Scientist: How does an antibody grip a patch of loops and helices where acidic side chains mix with basic ones and exposed backbone? The target is 6,7-dimethyl-8-ribityllumazine synthase from Aeropyrum pernix, and the binder is an Fv, numbered sequentially along each chain.

Target: MSCGDKIRIAIVVSEFNYDVTRVMEEKAIDHARFLGAEVSLVARSPGTFDTPFIVSRLLATHSEVDAVAVLGAVIKGDTKHDEVVAHQAARKLLDLSIEYGKPVTLGIIGPGASRLEAIERAEEYARRAVESAVKLARRSKELSGEC

Starting design: VH: DVQLQESGPSLVKPSQTLSLTCSVTGDSITAHESSWIRKFPGNRLEYMGFVNFTGRRIYNPSLKSRISITRDTSKNQYYLDLNSVTTEDTATYYCANRRDAYWGQGTLVTVSA VL: DIVLTQSPATLSVTPGNSVSLSCRASQSVNTALHWYQQKSHESPRLLIKYADELFSGIPSRFSGSGSGTDFTLSINSVETEDFGMYFCQQGYLNPPTFGGGTKLEIK

Folding the sequences together gives this model.
Amino acid sequence: MSCGDKIRIAIVVSEFNYDVTRVMEEKAIDHARFLGAEVSLVARSPGTFDTPFIVSRLLATHSEVDAVAVLGAVIKGDTKHDEVVAHQAARKLLDLSIEYGKPVTLGIIGPGASRLEAIERAEEYARRAVESAVKLARRSKELSGEC
Amino acid sequence: DVQLQESGPSLVKPSQTLSLTCSVTGDSITAHESSWIRKFPGNRLEYMGFVNFTGRRIYNPSLKSRISITRDTSKNQYYLDLNSVTTEDTATYYCANRRDAYWGQGTLVTVSA
Amino acid sequence: DIVLTQSPATLSVTPGNSVSLSCRASQSVNTALHWYQQKSHESPRLLIKYADELFSGIPSRFSGSGSGTDFTLSINSVETEDFGMYFCQQGYLNPPTFGGGTKLEIK
């Protein structure tokens, strides 16, 4: 047993504003590999609101996954309904993280970003979400005495 | 280092509940996943289910609502209850820990009238 | 459920020779494929986790390879203590499932 064991993550990508989230997906996968983590799967969600369902199913069925990074974008001009939906999704994702005892990190751009700002932030948010997922997974193992 | 030991009856009658205990030493059951696996005559292994450190239970659908895995963290023990057993439940039952890295010695349970 | 098919069912080998045991999954399990040894009257012993990661305390003559659907356990220079049953297990999709086993016996 070792804290140096490879961390296996899943990436959940919202397809809403996919021109942005497609870039986030690519950068998240690249960064996971840079960190020496394995990407066990990439799952897609129609929108940010749907991500808690996808994460719940993934965590229930894929026990090898140590952590999940959720990627999404909410752009200025999207309705106030979309903003409320994003906040509710984020709250439920945190609940799922605690329920399953595995990190679920958020790389969600906005609300309030222009499309150009979102494209410019895509790499940073994706890398940060993946970085946090890997680090939290390792710290979780340390706290459980696995290392 | 980590040691697991199954205990419970070796003979159970059909329609009764099979109840087994796994005693763990050298590690806390709250730190890792705790599982039950059985081996049928003929060397077929079946993963029955596990409980993670938060208490969430994942069961094999083939056992439906017959299975319950519970734990007592103060005794560092976890348990298997399998309801309404039949002769097809005759098997050697193992408990395992740390993503099935460490196994108990196993206990043969025979279901017979 | 993901079905794991192990072949051959029985493998006879003279000590000192090398062998390879196969495990094939009905769908991709990525790298989440584990190998166990079980000798008579003993519990299963973890040999290889995640396709190719040798478990602590296991002799280096054991190695694993593969990803996706096809996996191999290799034993270089089989020793008399290695005879017994070998099982693969996938941990990718719940419920975890096991292969039917390969019996390694003395030729």
């Amino acid at each position: 047993m070792s804290c140096g064991d490879k961390i296996r993550i899943a990436i959940v990508v919202s397809e809403f504003n996919y021109d942005v989230t497609r870039v986030m997906e690519e950068k998240a996968i690249d960064h996971a590999r840079f960190l020496g983590a394995e990407v066990s799967l990439v799952a897609r969600s129609p929108g940010t609101f749907d991500t808690p369902f996808i994460v719940s199913r993934l965590l229930a069925t894929h026990s090898e996954v140590d952590a999940v990074a959720v990627l999404g974008a909410v752009i200025k001009g999207d309705t106030k309904h979309d903003e409320v939906v994003a906040h509710q999704a984020a709250r439920k994702l945190l609940d799922l993280s605690i329920e399953y005892g595995k990190p679920v990190t958020l790389g969600i751009i906005g609300p309030g970003a222009s499309r150009l700002e979102a494209i410019e932030r895509a790499e940073e948010y994706a890398r940060r979400a993946v970085e946090s997922a890997v680090k939290l997974a390792r710290r979780s193992k340390e706290l459980s005495g696995e290392c | 280092d980590v040691q697991l030991q199954e205990s419970g009856p070796s003979l159970v009658k059909p329609s009764q509940t099979l109840s087994l205990t796994c005693s763990v030493t050298g590690d806390s059951i709250t730190a890792h996943e705790s599982s039950w696996i059985r081996k049928f005559p003929g060397n077929r292994l079946e993963y029955m289910g596990f409980v993670n450190f938060t208490g969430r239970r994942i069961y094999n659908p083939s056992l439906k609502s017959r299975i319950s895995i519970t734990r007592d963290t103060s005794k560092n023990q976890y348990y298997l209850d399998l309801n309404s057993v039949t002769t097809e439940d005759t098997a050697t039952y193992y408990c395992a820990n740390r993503r099935d890295a460490y196994w108990g010695q196993g206990t043969l349970v025979t279901v017979s009238a | 459920d993901i079905v794991l098919t192990q072949s051959p069912a029985t493998l006879s080998v003279t000590p000192g020779n090398s062998v390879s045991l196969s495990c094939r999954a009905s769908q991709s399990v990525n790298t989440a494929l584990h190998w166990y040894q079980q000798k008579s009257h003993e519990s299963p012993r973890l040999l290889i986790k995640y396709a190719d990661e040798l478990f602590s305390g296991i002799p280096s003559r054991f190695s694993g390879s593969g990803s996706g659907t096809d996996f191999t356990l290799s034993i270089n220079s089989v020793e008399t203590e290695d005879f017994g049953m070998y099982f693969c297990q996938q941990g990718y999709l719940n419920p975890p499932t096991f292969g039917g086993g390969t019996k390694l016996e003395i030729k």

Colleague: It has to match charges and hydrogen bonds while fitting the surface. All the structures and binding outcomes here are predictions from modeled interfaces, not measurements.

Scientist: The first step is heavy N52->V + light T31->R. Heavy N52, in CDR-H2, hydrogen-bonds to the target's Y100 backbone, and light T31, in CDR-L1, to target E38. What happens?

Colleague: The pair is predicted to be harmful and is dropped. Both hydrogen bonds vanish, and the new residues only graze their partners. Arginine forms no salt bridge with E38 despite its charge. The lost bonds may matter, but neither edit can be blamed separately.

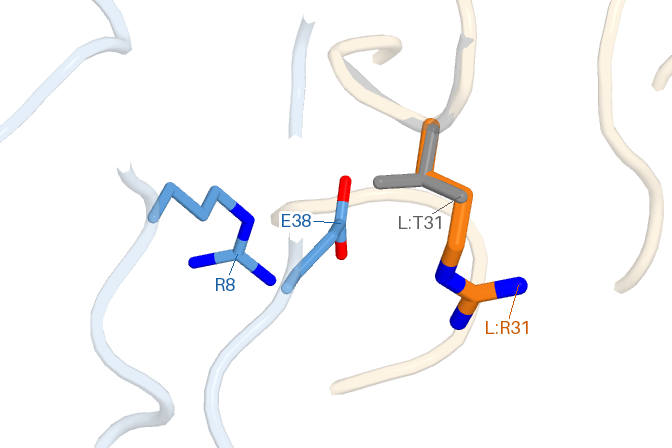
Light T31->R is shown with target R8 and E38, the old side chain in gray, the new in orange and the target in blue. Each close-up shows one of several predicted models, with close polar atoms joined by dashes; the text goes by what most predictions agree on, which may be fewer bonds.

Scientist: Heavy R56, in CDR-H2, lies against target E99 and Y100 and forms a salt bridge with E99. What about R56->K?

Colleague: That is predicted to be helpful, and it becomes the running best. Lysine keeps the positive charge, the bridge and the same neighbors, so the contacts don't explain the gain.

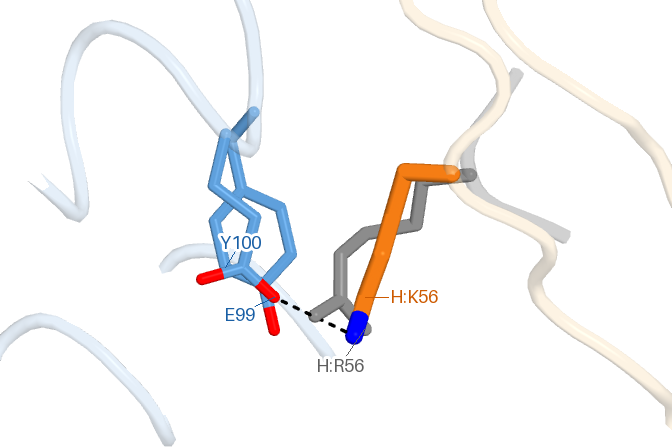
Heavy R56->K is shown with target E99 and Y100.

Scientist: Next is heavy H32->N + D100->G. H32, in CDR-H1, rests against target S144 and E146, while D100, in CDR-H3, has no lasting contact.

Colleague: Together they are predicted to be helpful, and both join the running best. Neither new residue holds the target. Elsewhere, heavy F50 meets target S63, and light H34 and Y50 gain hydrogen bonds to target E64, while light A32 and Y92 lose touch with it. The interface may settle more favorably around that carboxylate, though we can't say which edit is responsible.

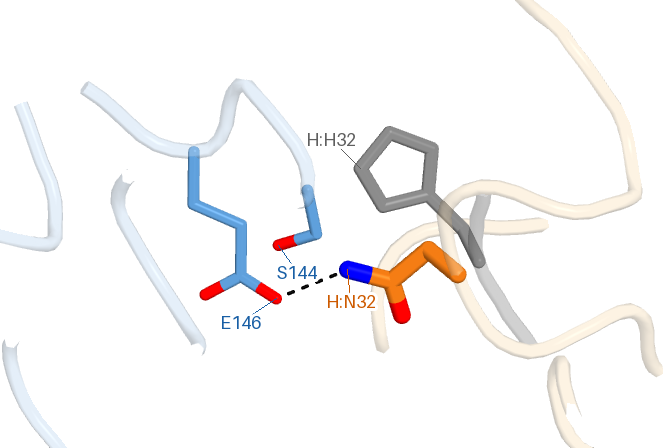
Heavy H32->N is shown with target S144 and E146.

Scientist: Heavy A31, in CDR-H1, only brushes target S144. How does A31->I fare?

Colleague: It is predicted to be harmless, but brings no gain and isn't kept. Isoleucine sits against S144, heavy R98 bonds to the target's S63 backbone, and light N30 meets target S40. A small polar serine probably offers little reward for extra hydrocarbon.

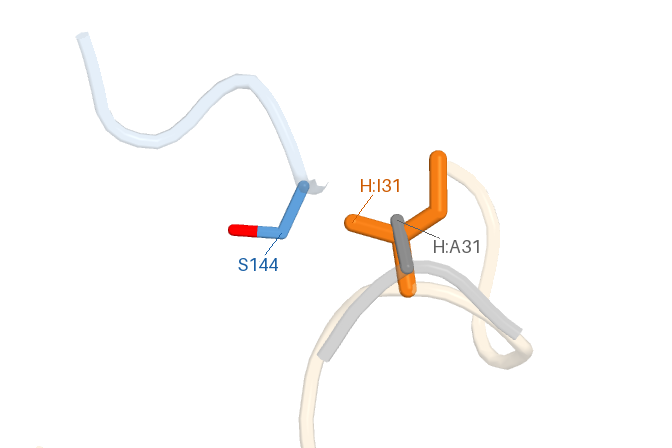
Heavy A31->I is shown with target S144.

Scientist: And light G91->A? That CDR-L3 glycine just skims target E64.

Colleague: The edit is predicted to be harmful, so glycine stays. Alanine gets no better hold, and light H34 loses its hydrogen bond to E64. Even a methyl group may crowd that arrangement or alter the loop's shape.

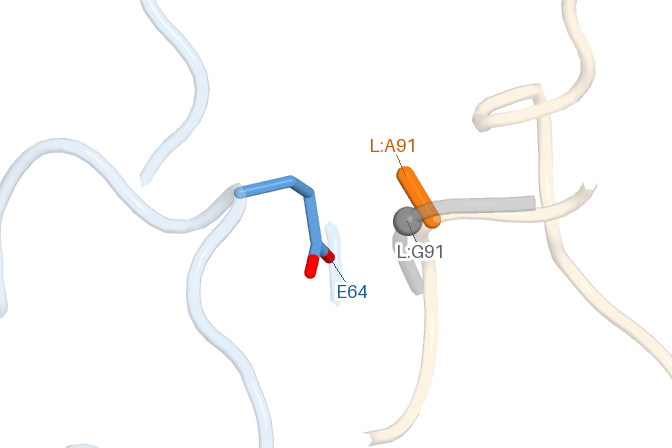
Light G91->A is shown with target E64.

Scientist: Heavy R98, in CDR-H3, hydrogen-bonds to the target's S144 backbone in the running best. What does R98->K do?

Colleague: The prediction is neutral, and arginine stays. Lysine makes no persistent contact, which suggests that this backbone bond contributes little.

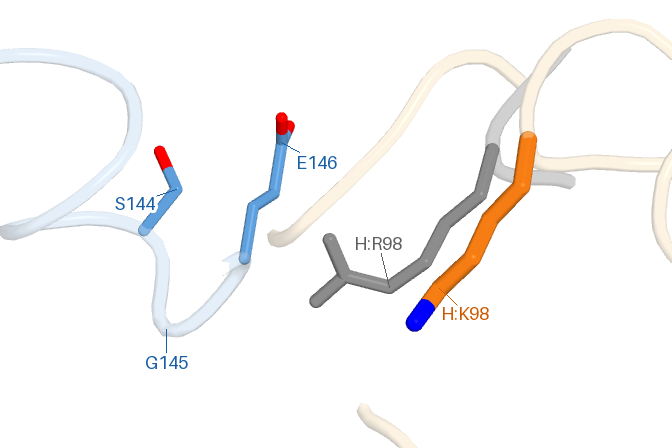
Heavy R98->K is shown with target S144, G145 and E146.

Scientist: Then comes heavy T54->L, in CDR-H2, where threonine hydrogen-bonds to the target's E99 backbone.

Colleague: This one is predicted to be harmful and is set aside. Leucine leans on target G101 but has no hydroxyl to supply the bond. Nonpolar contact seems a poor substitute beside exposed backbone.

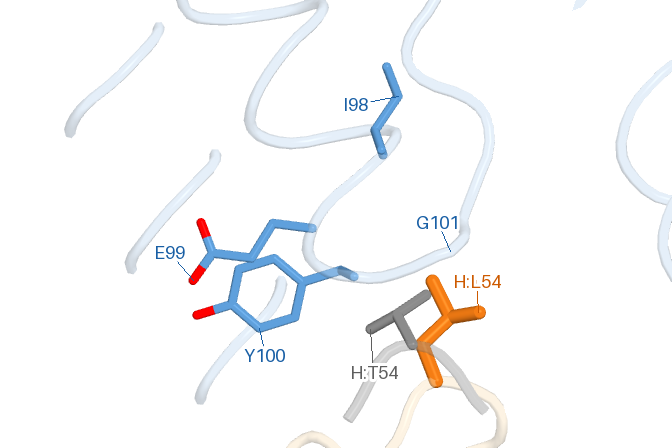
Heavy T54->L is shown with target I98, E99, Y100 and G101.

Scientist: What of heavy N52->Y, at the asparagine bonded to the target's Y100 backbone?

Colleague: Tyrosine is predicted to be harmless, without displacing the running best. The bond goes, but the ring lies against target Y100 and K102. That broader contact may compensate, which the earlier valine could hardly offer.

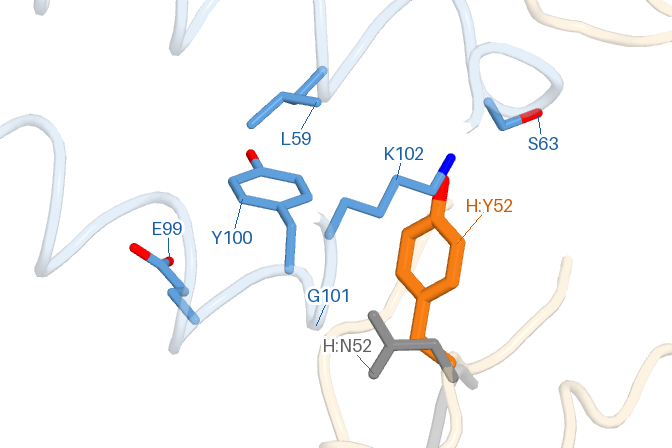
Heavy N52->Y is shown with target L59, S63, E99, Y100, G101 and K102.

Scientist: Light Y92, in CDR-L3, rests against target H62. How about Y92->V?

Colleague: It is predicted to be severely harmful, and tyrosine is retained. Valine makes only glancing contact with target T61 and H62. A short, branched side chain probably cannot cover the histidine as a flat ring does.

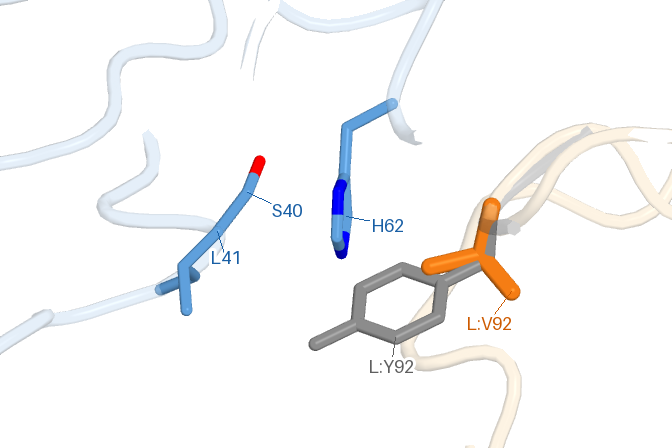
Light Y92->V is shown with target S40, L41 and H62.

Scientist: Light Y50, in CDR-L2, contacts target R8 and E64 and hydrogen-bonds to E64. The edit is Y50->K.

Colleague: Lysine there is predicted to be harmful and isn't carried forward. It leaves E64, bonds to the target's K6 backbone and sits beside the likewise positive R8. Light T31 gains hydrogen bonds to R8, but light E53 loses its salt bridge to it. Repulsion and the lost pairings probably outweigh the additions.

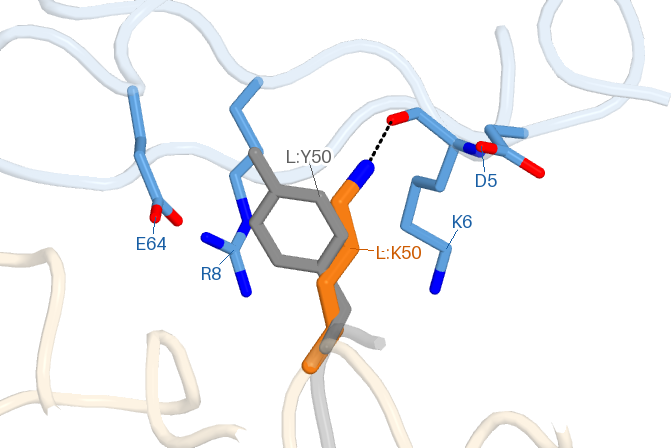
Light Y50->K is shown with target D5, K6, R8 and E64.

Scientist: Now take heavy A31->I + R57->T. A31 lightly touches target S144, and R57, in CDR-H2, has no regular partner on the target.

Colleague: The combination is predicted to be harmless, leaving the running best as it is. Isoleucine again meets S144, and threonine stays clear of the target. Since A31->I alone is also neutral, heavy position 57 appears to matter little.

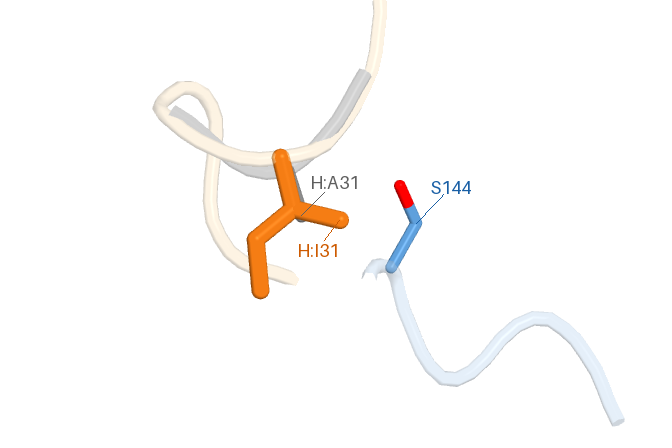
Heavy A31->I is shown with target S144.

Scientist: Light N94, in CDR-L3, hydrogen-bonds to target S63 and the A60 backbone. It also lies against target T61, and their backbones bond. What follows from N94->D?

Colleague: Aspartate is predicted to be harmful, so it is discarded. It keeps the T61 and S63 contacts and adds a bond to the S63 backbone. However, the A60 bond goes, and light L93 loses contact with target H62. A carboxylate on so short a side chain may fit this loop awkwardly.

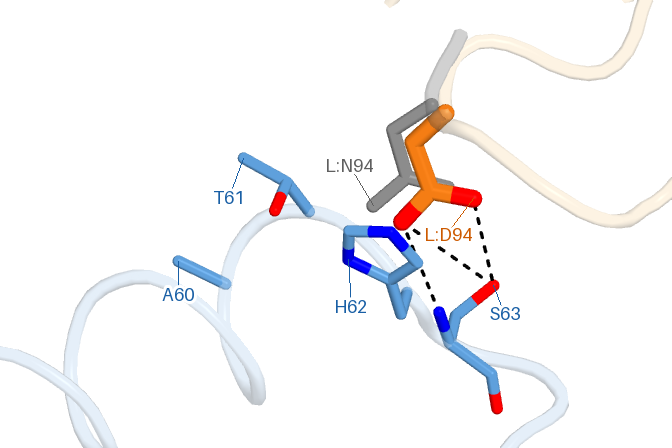
Light N94->D is shown with target A60, T61, H62 and S63.

Scientist: Light Y92 still sits against target H62. What does Y92->F do?

Colleague: Phenylalanine is predicted to be harmless, though tyrosine remains in the running best. The H62 contact survives. Set beside the valine result, this suggests that the ring matters and the hydroxyl is dispensable.

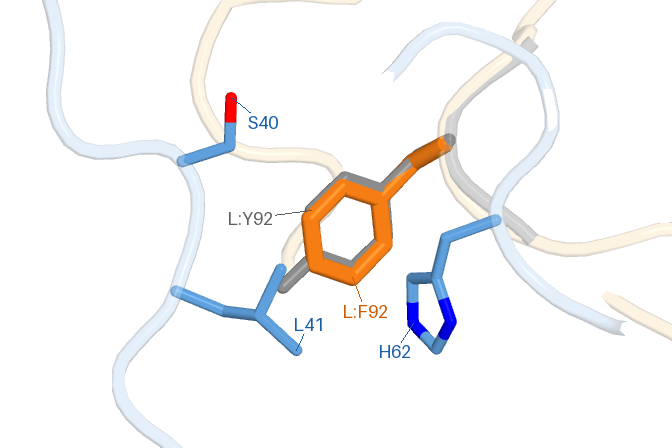
Light Y92->F is shown with target S40, L41 and H62.

Scientist: And light N94->E, replacing the asparagine that bonds to target A60, T61 and S63?

Colleague: Glutamate is predicted to be helpful and enters the running best. It keeps the T61 contacts and the S63 hydrogen bond, and now also nestles against S63. Heavy R98 gains a salt bridge with target E64. Aspartate has the same charge and also gives up the A60 bond, so glutamate's longer reach is the likely difference.

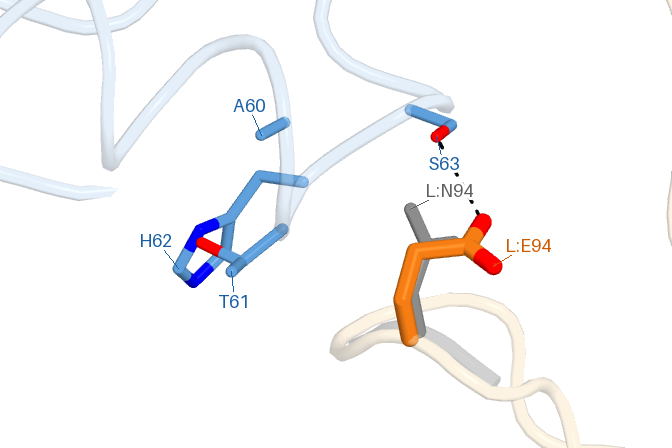
Light N94->E is shown with target A60, T61, H62 and S63.

Scientist: Which design comes out best overall?

Colleague: The one carrying heavy H32->N + R56->K + D100->G + light N94->E. It is predicted to bind far better than the start, with a confidently modeled interface.

Final design: VH: DVQLQESGPSLVKPSQTLSLTCSVTGDSITANESSWIRKFPGNRLEYMGFVNFTGKRIYNPSLKSRISITRDTSKNQYYLDLNSVTTEDTATYYCANRRGAYWGQGTLVTVSA VL: DIVLTQSPATLSVTPGNSVSLSCRASQSVNTALHWYQQKSHESPRLLIKYADELFSGIPSRFSGSGSGTDFTLSINSVETEDFGMYFCQQGYLEPPTFGGGTKLEIK

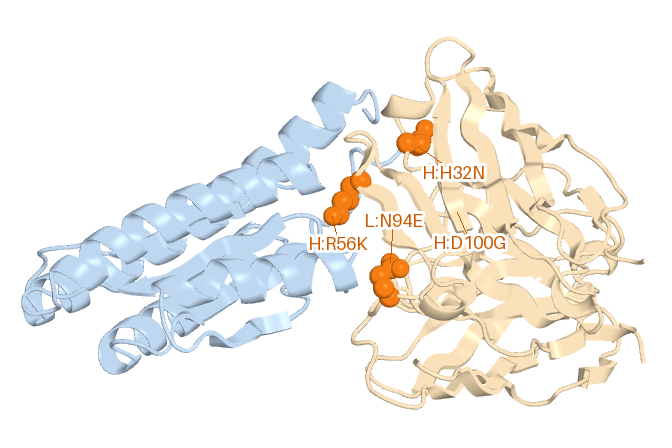
The final complex is shown with the target in pale blue, the binder in pale orange and side chains that differ from the start as orange spheres.

Scientist: So what does this target want from a binder?

Colleague: The predictions favor a close fit along target T61 to E64. That means an aromatic ring at light 92 against H62, glutamate at light 94 beside S63, and glycine at light 91. Target E64 takes hydrogen bonds from light H34 and Y50 and a salt bridge from heavy R98.

Around target E99 and Y100, they favor lysine at heavy 56, a small hydrogen-bonding residue at heavy 54, and asparagine or tyrosine at heavy 52. Heavy N32 and G100 are supported only as a pair. Salt bridges from heavy R99 to target D66, light K49 to target D5 and light E53 to target R8 persist, though no step edits those residues.

Extra bulk at heavy 31 brings no predicted gain. The changes to avoid are losing the ring at light 92, enlarging light 91, and putting lysine at light 50, aspartate at light 94 or leucine at heavy 54.